Side-chain swaps in an antibody Fv against a GBD/FH3 domain-containing protein

Target, a GBD/FH3 domain-containing protein from Euteleostomi (possibly a single domain of it): MLYVDGMNGVINHNETIQWLYTLIGSKFRLVVKTALKLLLVFVEYTESNAPLLIQAVSTVDEKRGAKPWSNIMEILEEKDGVDTELLVYAMTLVNKVCLLC

Starting Fv: VH: EVQLVQSGAEVKKPGSSVKVSCKASGGSLFGYANNWVRQAPGQGLEWMGGIIPIIGIINYAQKFQGRVTITADESTSTAYMELSSLRSEDTAVYFCARVTLEDPDALDIWGQGTMVTVSS VL: QSVLTQPPSASGTPGLRVTISCSGSSSNSGGGDVNWYQHLPGTAPKLLIHSDSDRASGVPDRFSGSKSGTSASLAISGLQSEDEADYYCAAGHDDGIHTVFGGGTKLTVL

In silico complex, binder last:
Amino acid sequence: MLYVDGMNGVINHNETIQWLYTLIGSKFRLVVKTALKLLLVFVEYTESNAPLLIQAVSTVDEKRGAKPWSNIMEILEEKDGVDTELLVYAMTLVNKVCLLC
Amino acid sequence: EVQLVQSGAEVKKPGSSVKVSCKASGGSLFGYANNWVRQAPGQGLEWMGGIIPIIGIINYAQKFQGRVTITADESTSTAYMELSSLRSEDTAVYFCARVTLEDPDALDIWGQGTMVTVSS
Amino acid sequence: QSVLTQPPSASGTPGLRVTISCSGSSSNSGGGDVNWYQHLPGTAPKLLIHSDSDRASGVPDRFSGSKSGTSASLAISGLQSEDEADYYCAAGHDDGIHTVFGGGTKLTVL
């Protein structure tokens, strides 16, 4: 778990949120899982964090010319050899962001 | 936008240690830490290790396990690589590098390199 | 441990096309995307290709990457004298964050 001060740093640094979303696109499963857990903690910390995550995701995907939320959707669309824990984290994040939309 | 600036060249004796710094300017190390890659004279590129501070992940190449320590100081946006028990074959240029937002596994931003010479 | 094999040297003629191969022998499940780096003497390495075939920002269209199975290839068309450099393929190892570099290919432009 990141420190409370570390979480406040994440809230105050839009670039850091962009990096967490970017890390979800890594091929290293431990990196992806850890980044997802941190984004879940971020979104749960306060209601205003969901719009910040949405903005960060949009910024990253626009820079790469990718479809919105492609790093998450790729996890949800994986058909073979799916890591169940990874799928649960991805679905939980989507549900929390959608509920706050 | 981000530049990585490394510490200057070092001359060391066998058995000692060297600590190379890598400071990020125009951005932060918080999102993704540095990877460390070296090149000995006449040799290819060799990955040594890396750290991702925001998610708490550190990994070292097996060859350097036990001799290399990679750390990051988020308050100064500086990463460090320390290599201990130096030998003459550790003479090399040491680079720090990090990824861009486009590909979290590709090393797009590199420091200028630090020459470390190990000699009697 | 994973190994990426490149020819130690290659040569090409200005204006023509050259390819540099990279073959993997890893049994890892993380033998994923291949990246390509250009290294000019006295400078830092430069990322050319990431994700097998995507050009990094500012890299000319004459550089292209491809991958088939465990083999990857860097192609340089319209070869220029400034393309004379060392070229490295790289891929991830599945034991966590870990980059494996090929041995490098010294390209000479004749």

All structures and binding effects here were computed; none were measured. H: and L: mark the binder's heavy and light chains, numbered sequentially rather than by an antibody scheme. Unprefixed residues belong to the target.

The site comprised a largely hydrophobic helical surface (including T16, W19, L20, T22, L23, L30, V31 and T34) and the loop S26, K27, F28. In the starting Fv, CDR-H1 lay against T16 and W19, CDR-H2 covered the aliphatic patch around L23 and V31, CDR-H3 ran from W19 to the loop, and CDR-L3 met F28. Each candidate was built on the baseline, the best design up to that point.

Candidate 1. H:I52->L + H:T100->W. H:I52 had rested on L23 and V31, while H:T100 grazed W19 and T22. Set against the baseline, this variant was predicted to be an equivalent binder, and it was not kept. The leucine only brushed V31, the tryptophan gained no packing despite its size, and L:I97 came off F28. These small losses appeared tolerable.

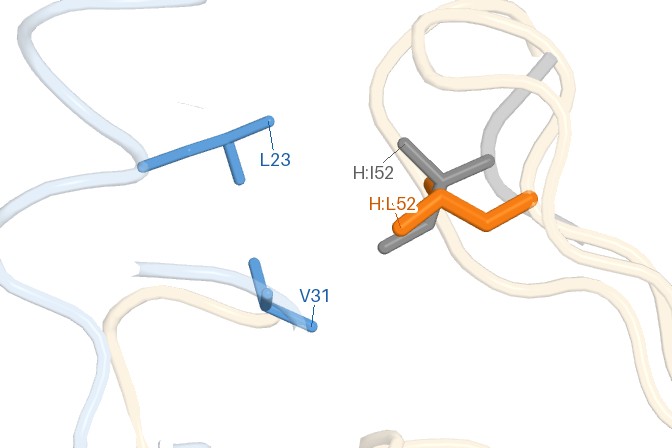
H:I52->L beside L23 and V31, with the old side chain gray, the new one orange and target residues blue. Only one of the repeated predictions is pictured each time, with dashes for its possible hydrogen bonds; some don't hold up in repeat predictions, and the text doesn't count them.

Candidate 2. H:G31->R + L:G96->T. The glycines had been in marginal contact with W19 and F28, respectively. Introducing the pair raised predicted affinity greatly, and this became the baseline. L:T96 packed against L30, neighbouring L:D95 formed backbone-to-backbone hydrogen bonds with R29 and L30, and H:D105 gained packing on K27. H:R31 only grazed Y3. Threonine is less flexible than glycine and may have steadied CDR-L3 against the target, although neither swap was tested alone.

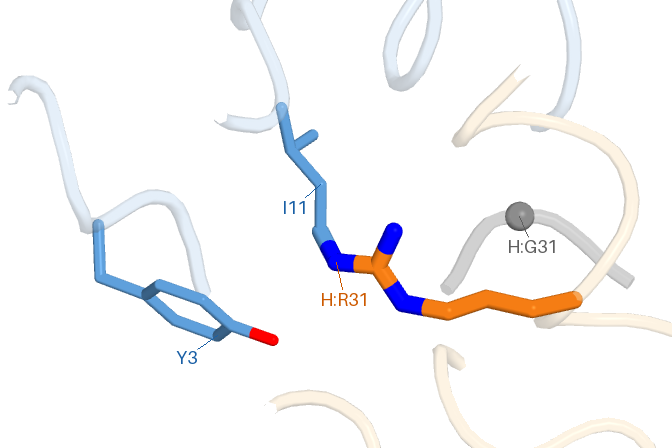
H:G31->R with Y3 and I11, the old binder overlaid on the new pose.

Candidate 3. H:P104->H + L:H93->D. The proline had sat against T22, L23 and S26, and L:H93 had skimmed F28. With these swaps, the modelled hold on the target loosened sharply, so the baseline stood. H:H104 barely reached K27 and F28, and the pose shifted: H:L101 gained contacts with L23, S26 and F28, but H:I52 left L23 and V31, and H:I55 left L23. The compact proline ring probably fitted a spot that a larger, polar histidine could not.

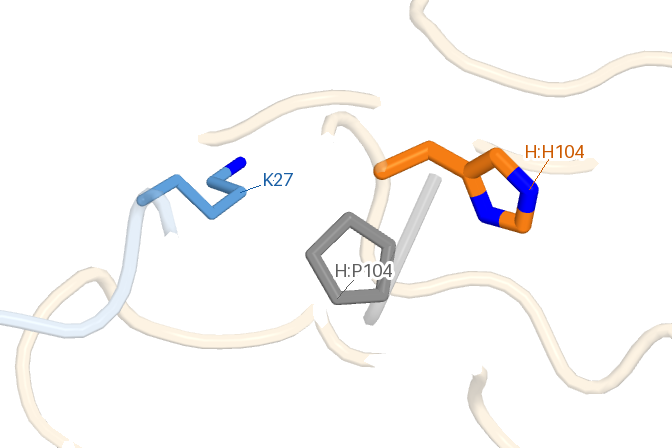
H:P104->H near K27, the old binder overlaid on the new pose.

Candidate 4. L:V34->I + L:H98->G. L:V34 had no lasting target contact, and L:H98 only brushed F28. The mutant was classed as strongly affinity-reducing in the prediction and was dropped. The contacts were essentially unchanged and did not explain this. A more flexible CDR-L3 or altered packing within the Fv was possible.

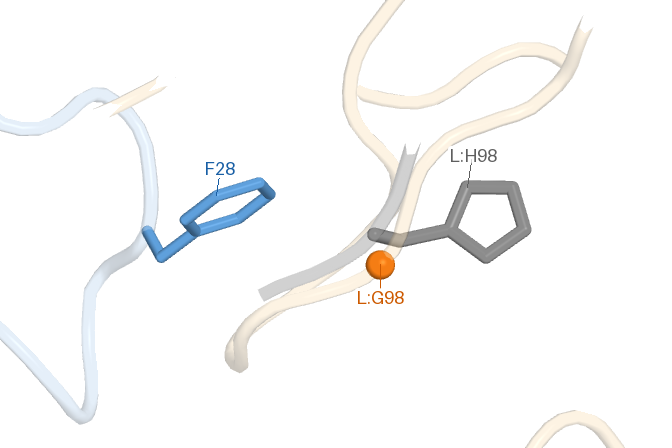
L:H98->G next to F28.

Candidate 5. H:L29->Y + L:I97->V. H:L29 had lightly touched W19, and L:I97 had leaned on F28. Computed binding came out much weaker than for the baseline, which was retained. The tyrosine found no stable contact. The valine still met F28, but L:D95 lost both backbone hydrogen bonds and H:D105 lost its packing on K27. Either swap might have unsettled these contacts indirectly.

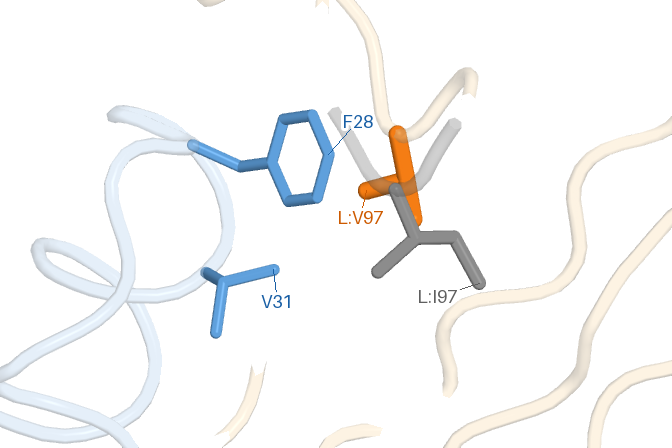
L:I97->V with F28 and V31.

Candidate 6. L:G31->H + L:H93->D. L:G31 had made no persistent contact, and L:H93 lay at the edge of F28. This variant was a predicted equal of the baseline and did not replace it. Neither new residue engaged the target, and L:I97 slipped off F28. Since L:H93->D was tolerated here, H:P104->H became the likelier cause of the loss in candidate 3.

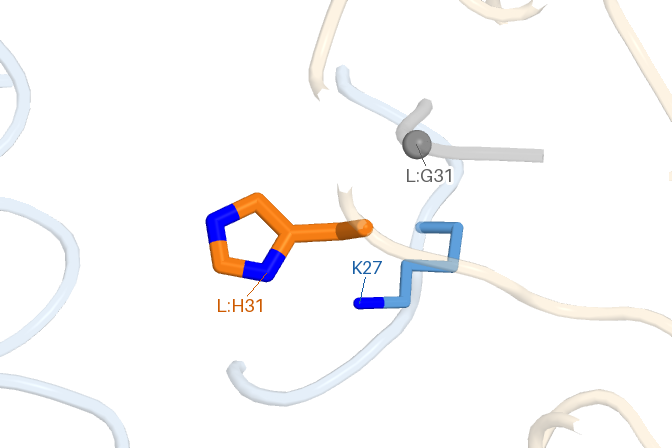
L:G31->H near K27, the old binder overlaid on the new pose.

Candidate 7. H:S28->W + H:L29->M. The serine had been clear of the target, and the leucine had grazed W19. Introducing both kept predicted affinity about level, and the baseline stayed. Neither new side chain made steady contact, so the extra hydrophobic bulk presumably had no target surface to bury.

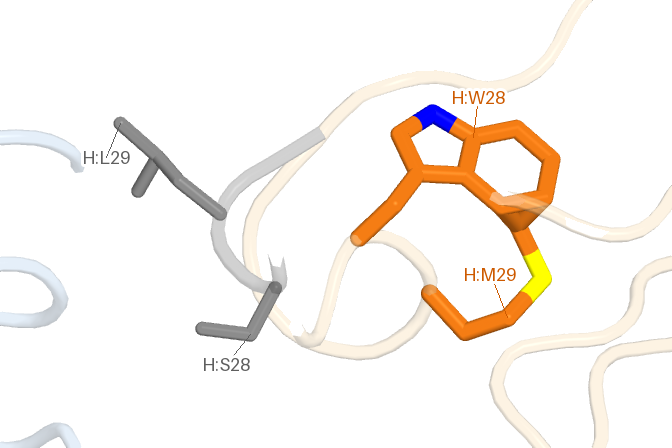
H:S28->W + H:L29->M, the old binder overlaid on the new pose, with no target residue near enough to draw.

Candidate 8. H:I54->V + H:I57->R. H:I54 had covered T16 and L20, and H:I57 had covered L30 and V31. The predicted grip loosened greatly, and the swaps were discarded. The shorter valine kept L20 but lost T16, which H:R31 now contacted. H:R57 hydrogen-bonded to T34 but gave up the packing on L30 and V31. A polar bond was probably poor compensation for uncovering hydrophobic surface.

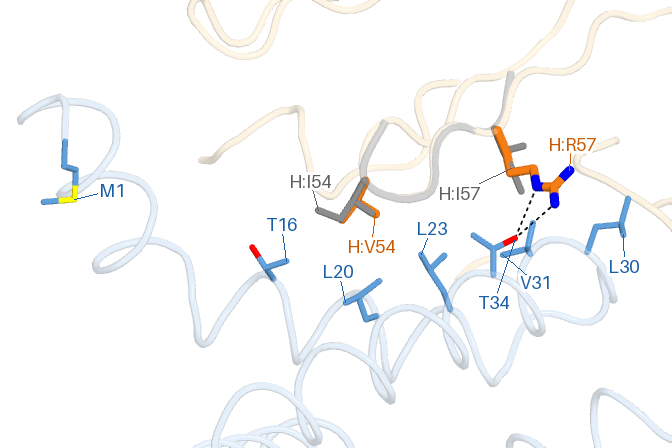
H:I54->V + H:I57->R among T16, L20, L30, V31 and T34.

Candidate 9. H:R31->Y + H:P104->T. The arginine had just reached Y3, and the proline had nestled against T22, L23 and S26. The prediction classed this mutant as affinity-reducing, and it was set aside. H:Y31 packed on E15, T16 and W19 and hydrogen-bonded to T16. However, H:T104 only brushed K27, H:D105 lost its hydrogen bond and packing with S26, and H:I52 left L23. As in candidate 3, removing the proline seemed to unseat its neighbours, perhaps outweighing the tyrosine's new contacts.

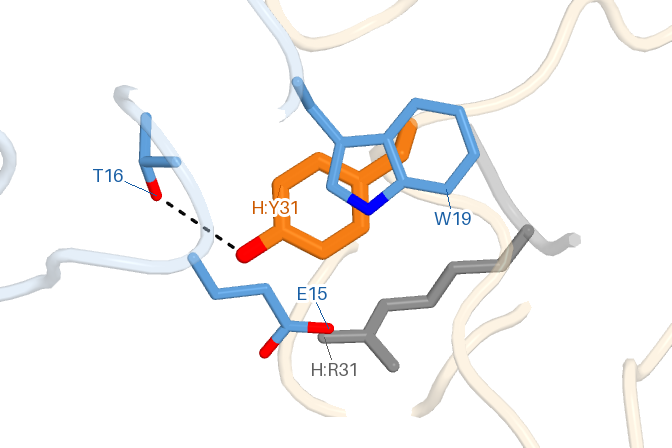
H:R31->Y against E15, T16 and W19, the old binder overlaid on the new pose.

Candidate 10. H:Y32->I + L:D94->R. In this baseline, H:Y32 had only skimmed T16, and L:D94 had skimmed F28. Predicted binding came out weaker, leaving the baseline in place. H:I32 packed against W19. L:R94 took over the backbone hydrogen bond to R29 from L:D95, but brought a positive charge close to that arginine. Repulsion was a plausible, though unisolated, cause.

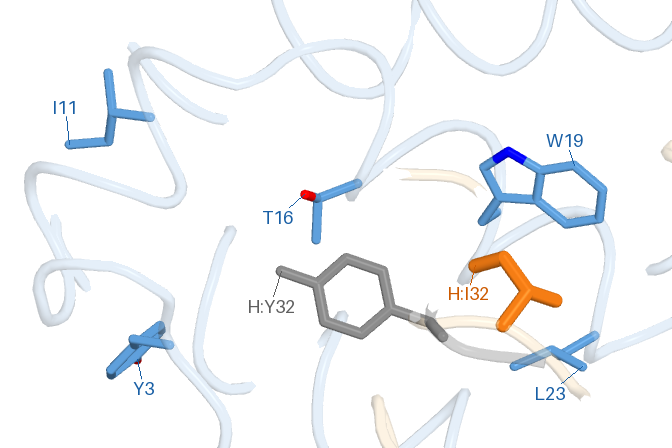
H:Y32->I with T16, W19 and L23.

Candidate 11. H:S28->N + H:D105->P. H:S28 had been out of contact. H:D105 had packed along S26, K27 and F28, hydrogen-bonded to S26 and the K27 backbone, and formed a salt bridge with K27. The variant was predicted to be a far weaker binder and was rejected. No reliable pose emerged, so its contacts could not be read. Proline cannot supply the aspartate's polar interactions and also constrains the backbone, making it the main suspect.

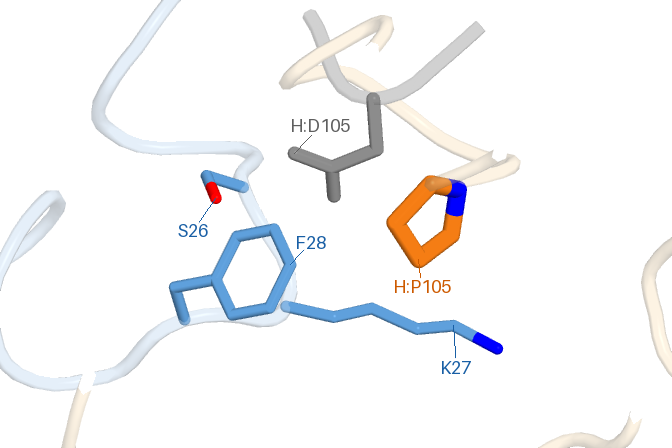
H:D105->P at S26, K27 and F28.

Candidate 12. H:E102->Y + L:G92->Q. H:E102 had lain at the fringe of K63 and R64, and L:G92 at the fringe of K27 and F28. Introducing these lowered predicted affinity, and neither was kept. Both new side chains packed against those same residues, but H:D105 lost its packing on K27. The glutamine may have crowded the aspartate, or removing a negative charge near two basic residues may have cost attraction.

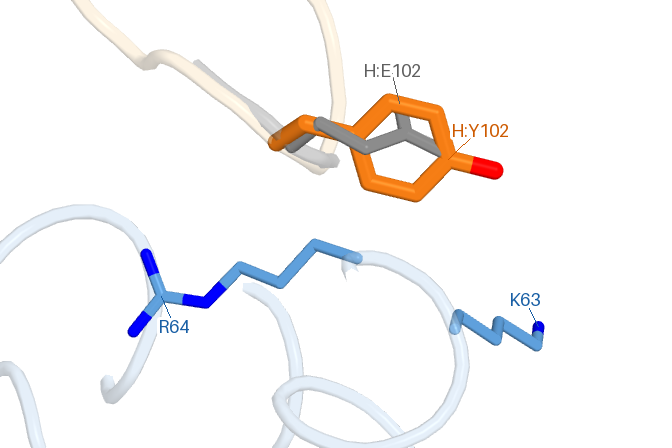
H:E102->Y beside K63 and R64.

Candidate 13. H:D105->S + L:G92->R. The aspartate had held its hydrogen bonds and salt bridge at the S26 to F28 loop, which the glycine barely met. The computed hold loosened drastically, and the baseline remained. Again the pose was too uncertain to interpret. Removing an acid and adding a base near K27 would be expected to disfavor binding. With candidate 11, this pointed to a need for H:D105, though both candidates carried a second swap.

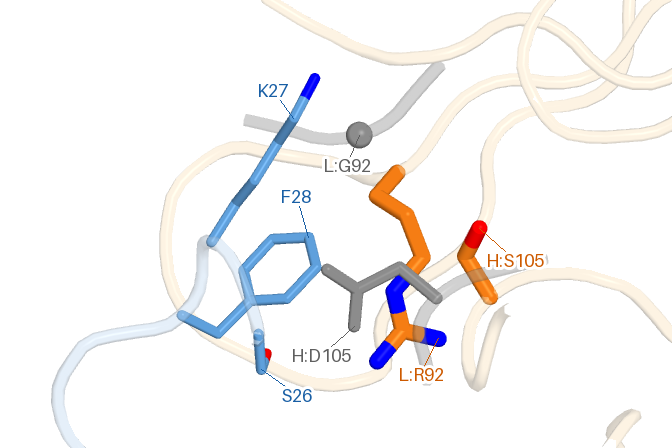
H:D105->S + L:G92->R around S26, K27 and F28.

Candidate 14. H:I54->L + H:I55->L. H:I54 had contacted T16 and L20, and H:I55 had spanned L23, V31, T34 and L38. The mutant was classed as affinity-enhancing in the prediction and became the baseline. H:L54 kept both partners, while H:L55 kept L23, V31 and T34 and exchanged L38 for A35. Leucine matches isoleucine in size but branches farther from the backbone, so the pair probably fitted this helical surface more closely.

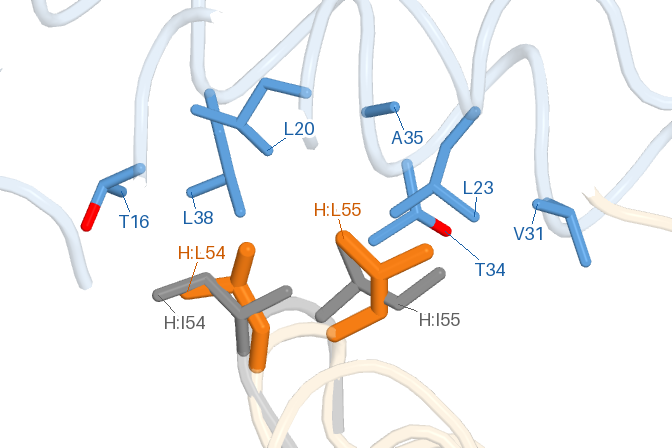
H:I54->L + H:I55->L against T16, L20, L23, V31, T34, A35 and L38.

Candidate 15. H:S28->Y + H:Y32->L. The serine had no steady partner, and the tyrosine now rested on W19. Predicted binding came out about equal to the baseline, which was kept. H:Y28 only brushed H13, E15 and T16, and H:L32 preserved the W19 contact, which apparently did not require an aromatic ring.

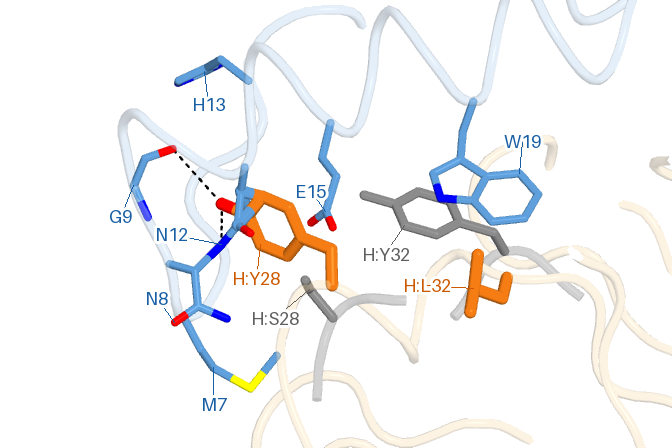
H:S28->Y + H:Y32->L near H13, E15 and W19.

Candidate 16. H:Y32->N + L:D94->E. H:Y32 had lain against W19, and L:D94 had grazed F28. Set against the baseline, this was an equivalent binder by prediction and was not adopted. H:N32 still packed on W19, and L:E94 kept both the negative charge and the slight F28 contact. This tolerance at H:32 made L:D94->R the likelier liability in candidate 10.

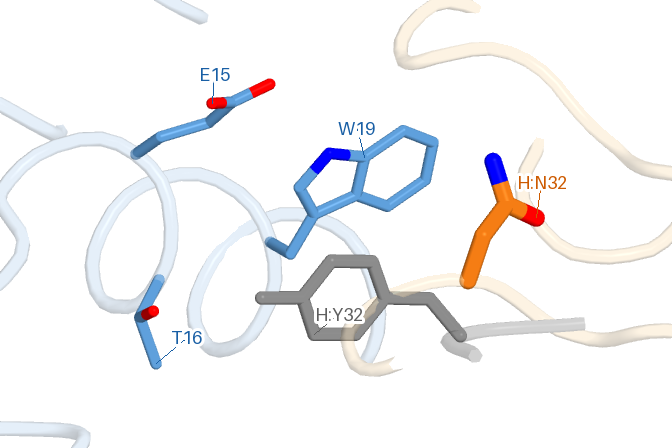
H:Y32->N with E15, T16 and W19.

The best design was candidate 14, carrying H:G31->R + H:I54->L + H:I55->L + L:G96->T. It was predicted to bind far better than the starting Fv, with moderate confidence in the modelled interface.

Final Fv: VH: EVQLVQSGAEVKKPGSSVKVSCKASGGSLFRYANNWVRQAPGQGLEWMGGIIPLLGIINYAQKFQGRVTITADESTSTAYMELSSLRSEDTAVYFCARVTLEDPDALDIWGQGTMVTVSS VL: QSVLTQPPSASGTPGLRVTISCSGSSSNSGGGDVNWYQHLPGTAPKLLIHSDSDRASGVPDRFSGSKSGTSASLAISGLQSEDEADYYCAAGHDDTIHTVFGGGTKLTVL

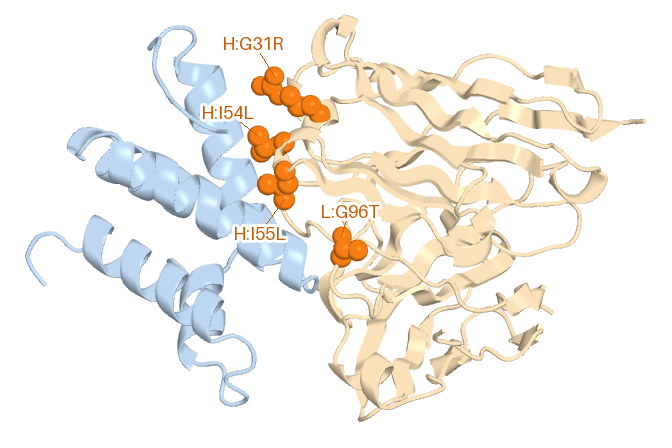
The final complex, with the target pale blue, the binder pale orange and the side chains that differ from the start as orange spheres.

The predictions favored aliphatic cover of the target's helices: the leucine pair at H:54 and H:55 over T16, L20, L23, V31, T34 and A35, with H:I57 on L30 and V31. H:I52 added packing on L23 and V31, though leucine was tolerated there. W19 was covered by H:V99, H:L101 and a permissive H:32. At the target's loop, the predictions favored proline at H:104 and aspartate at H:105, bonded to S26 and K27. In CDR-L3 they favored L:T96 on L30, introduced together with H:R31, and the L:D95 backbone paired with R29 and L30, while L:I97 and L:H98 were best left alone.

Because every swap came in a pair, individual blame remained an inference. The changes to avoid appeared to be replacing H:P104 or H:D105, shortening or charging the CDR-H2 hydrophobes, placing positive charge near K27 or R29, and trading away the acid beside K63 and R64. Extra bulk at the rim brought no predicted gain, and new contacts did not pay when established ones were lost.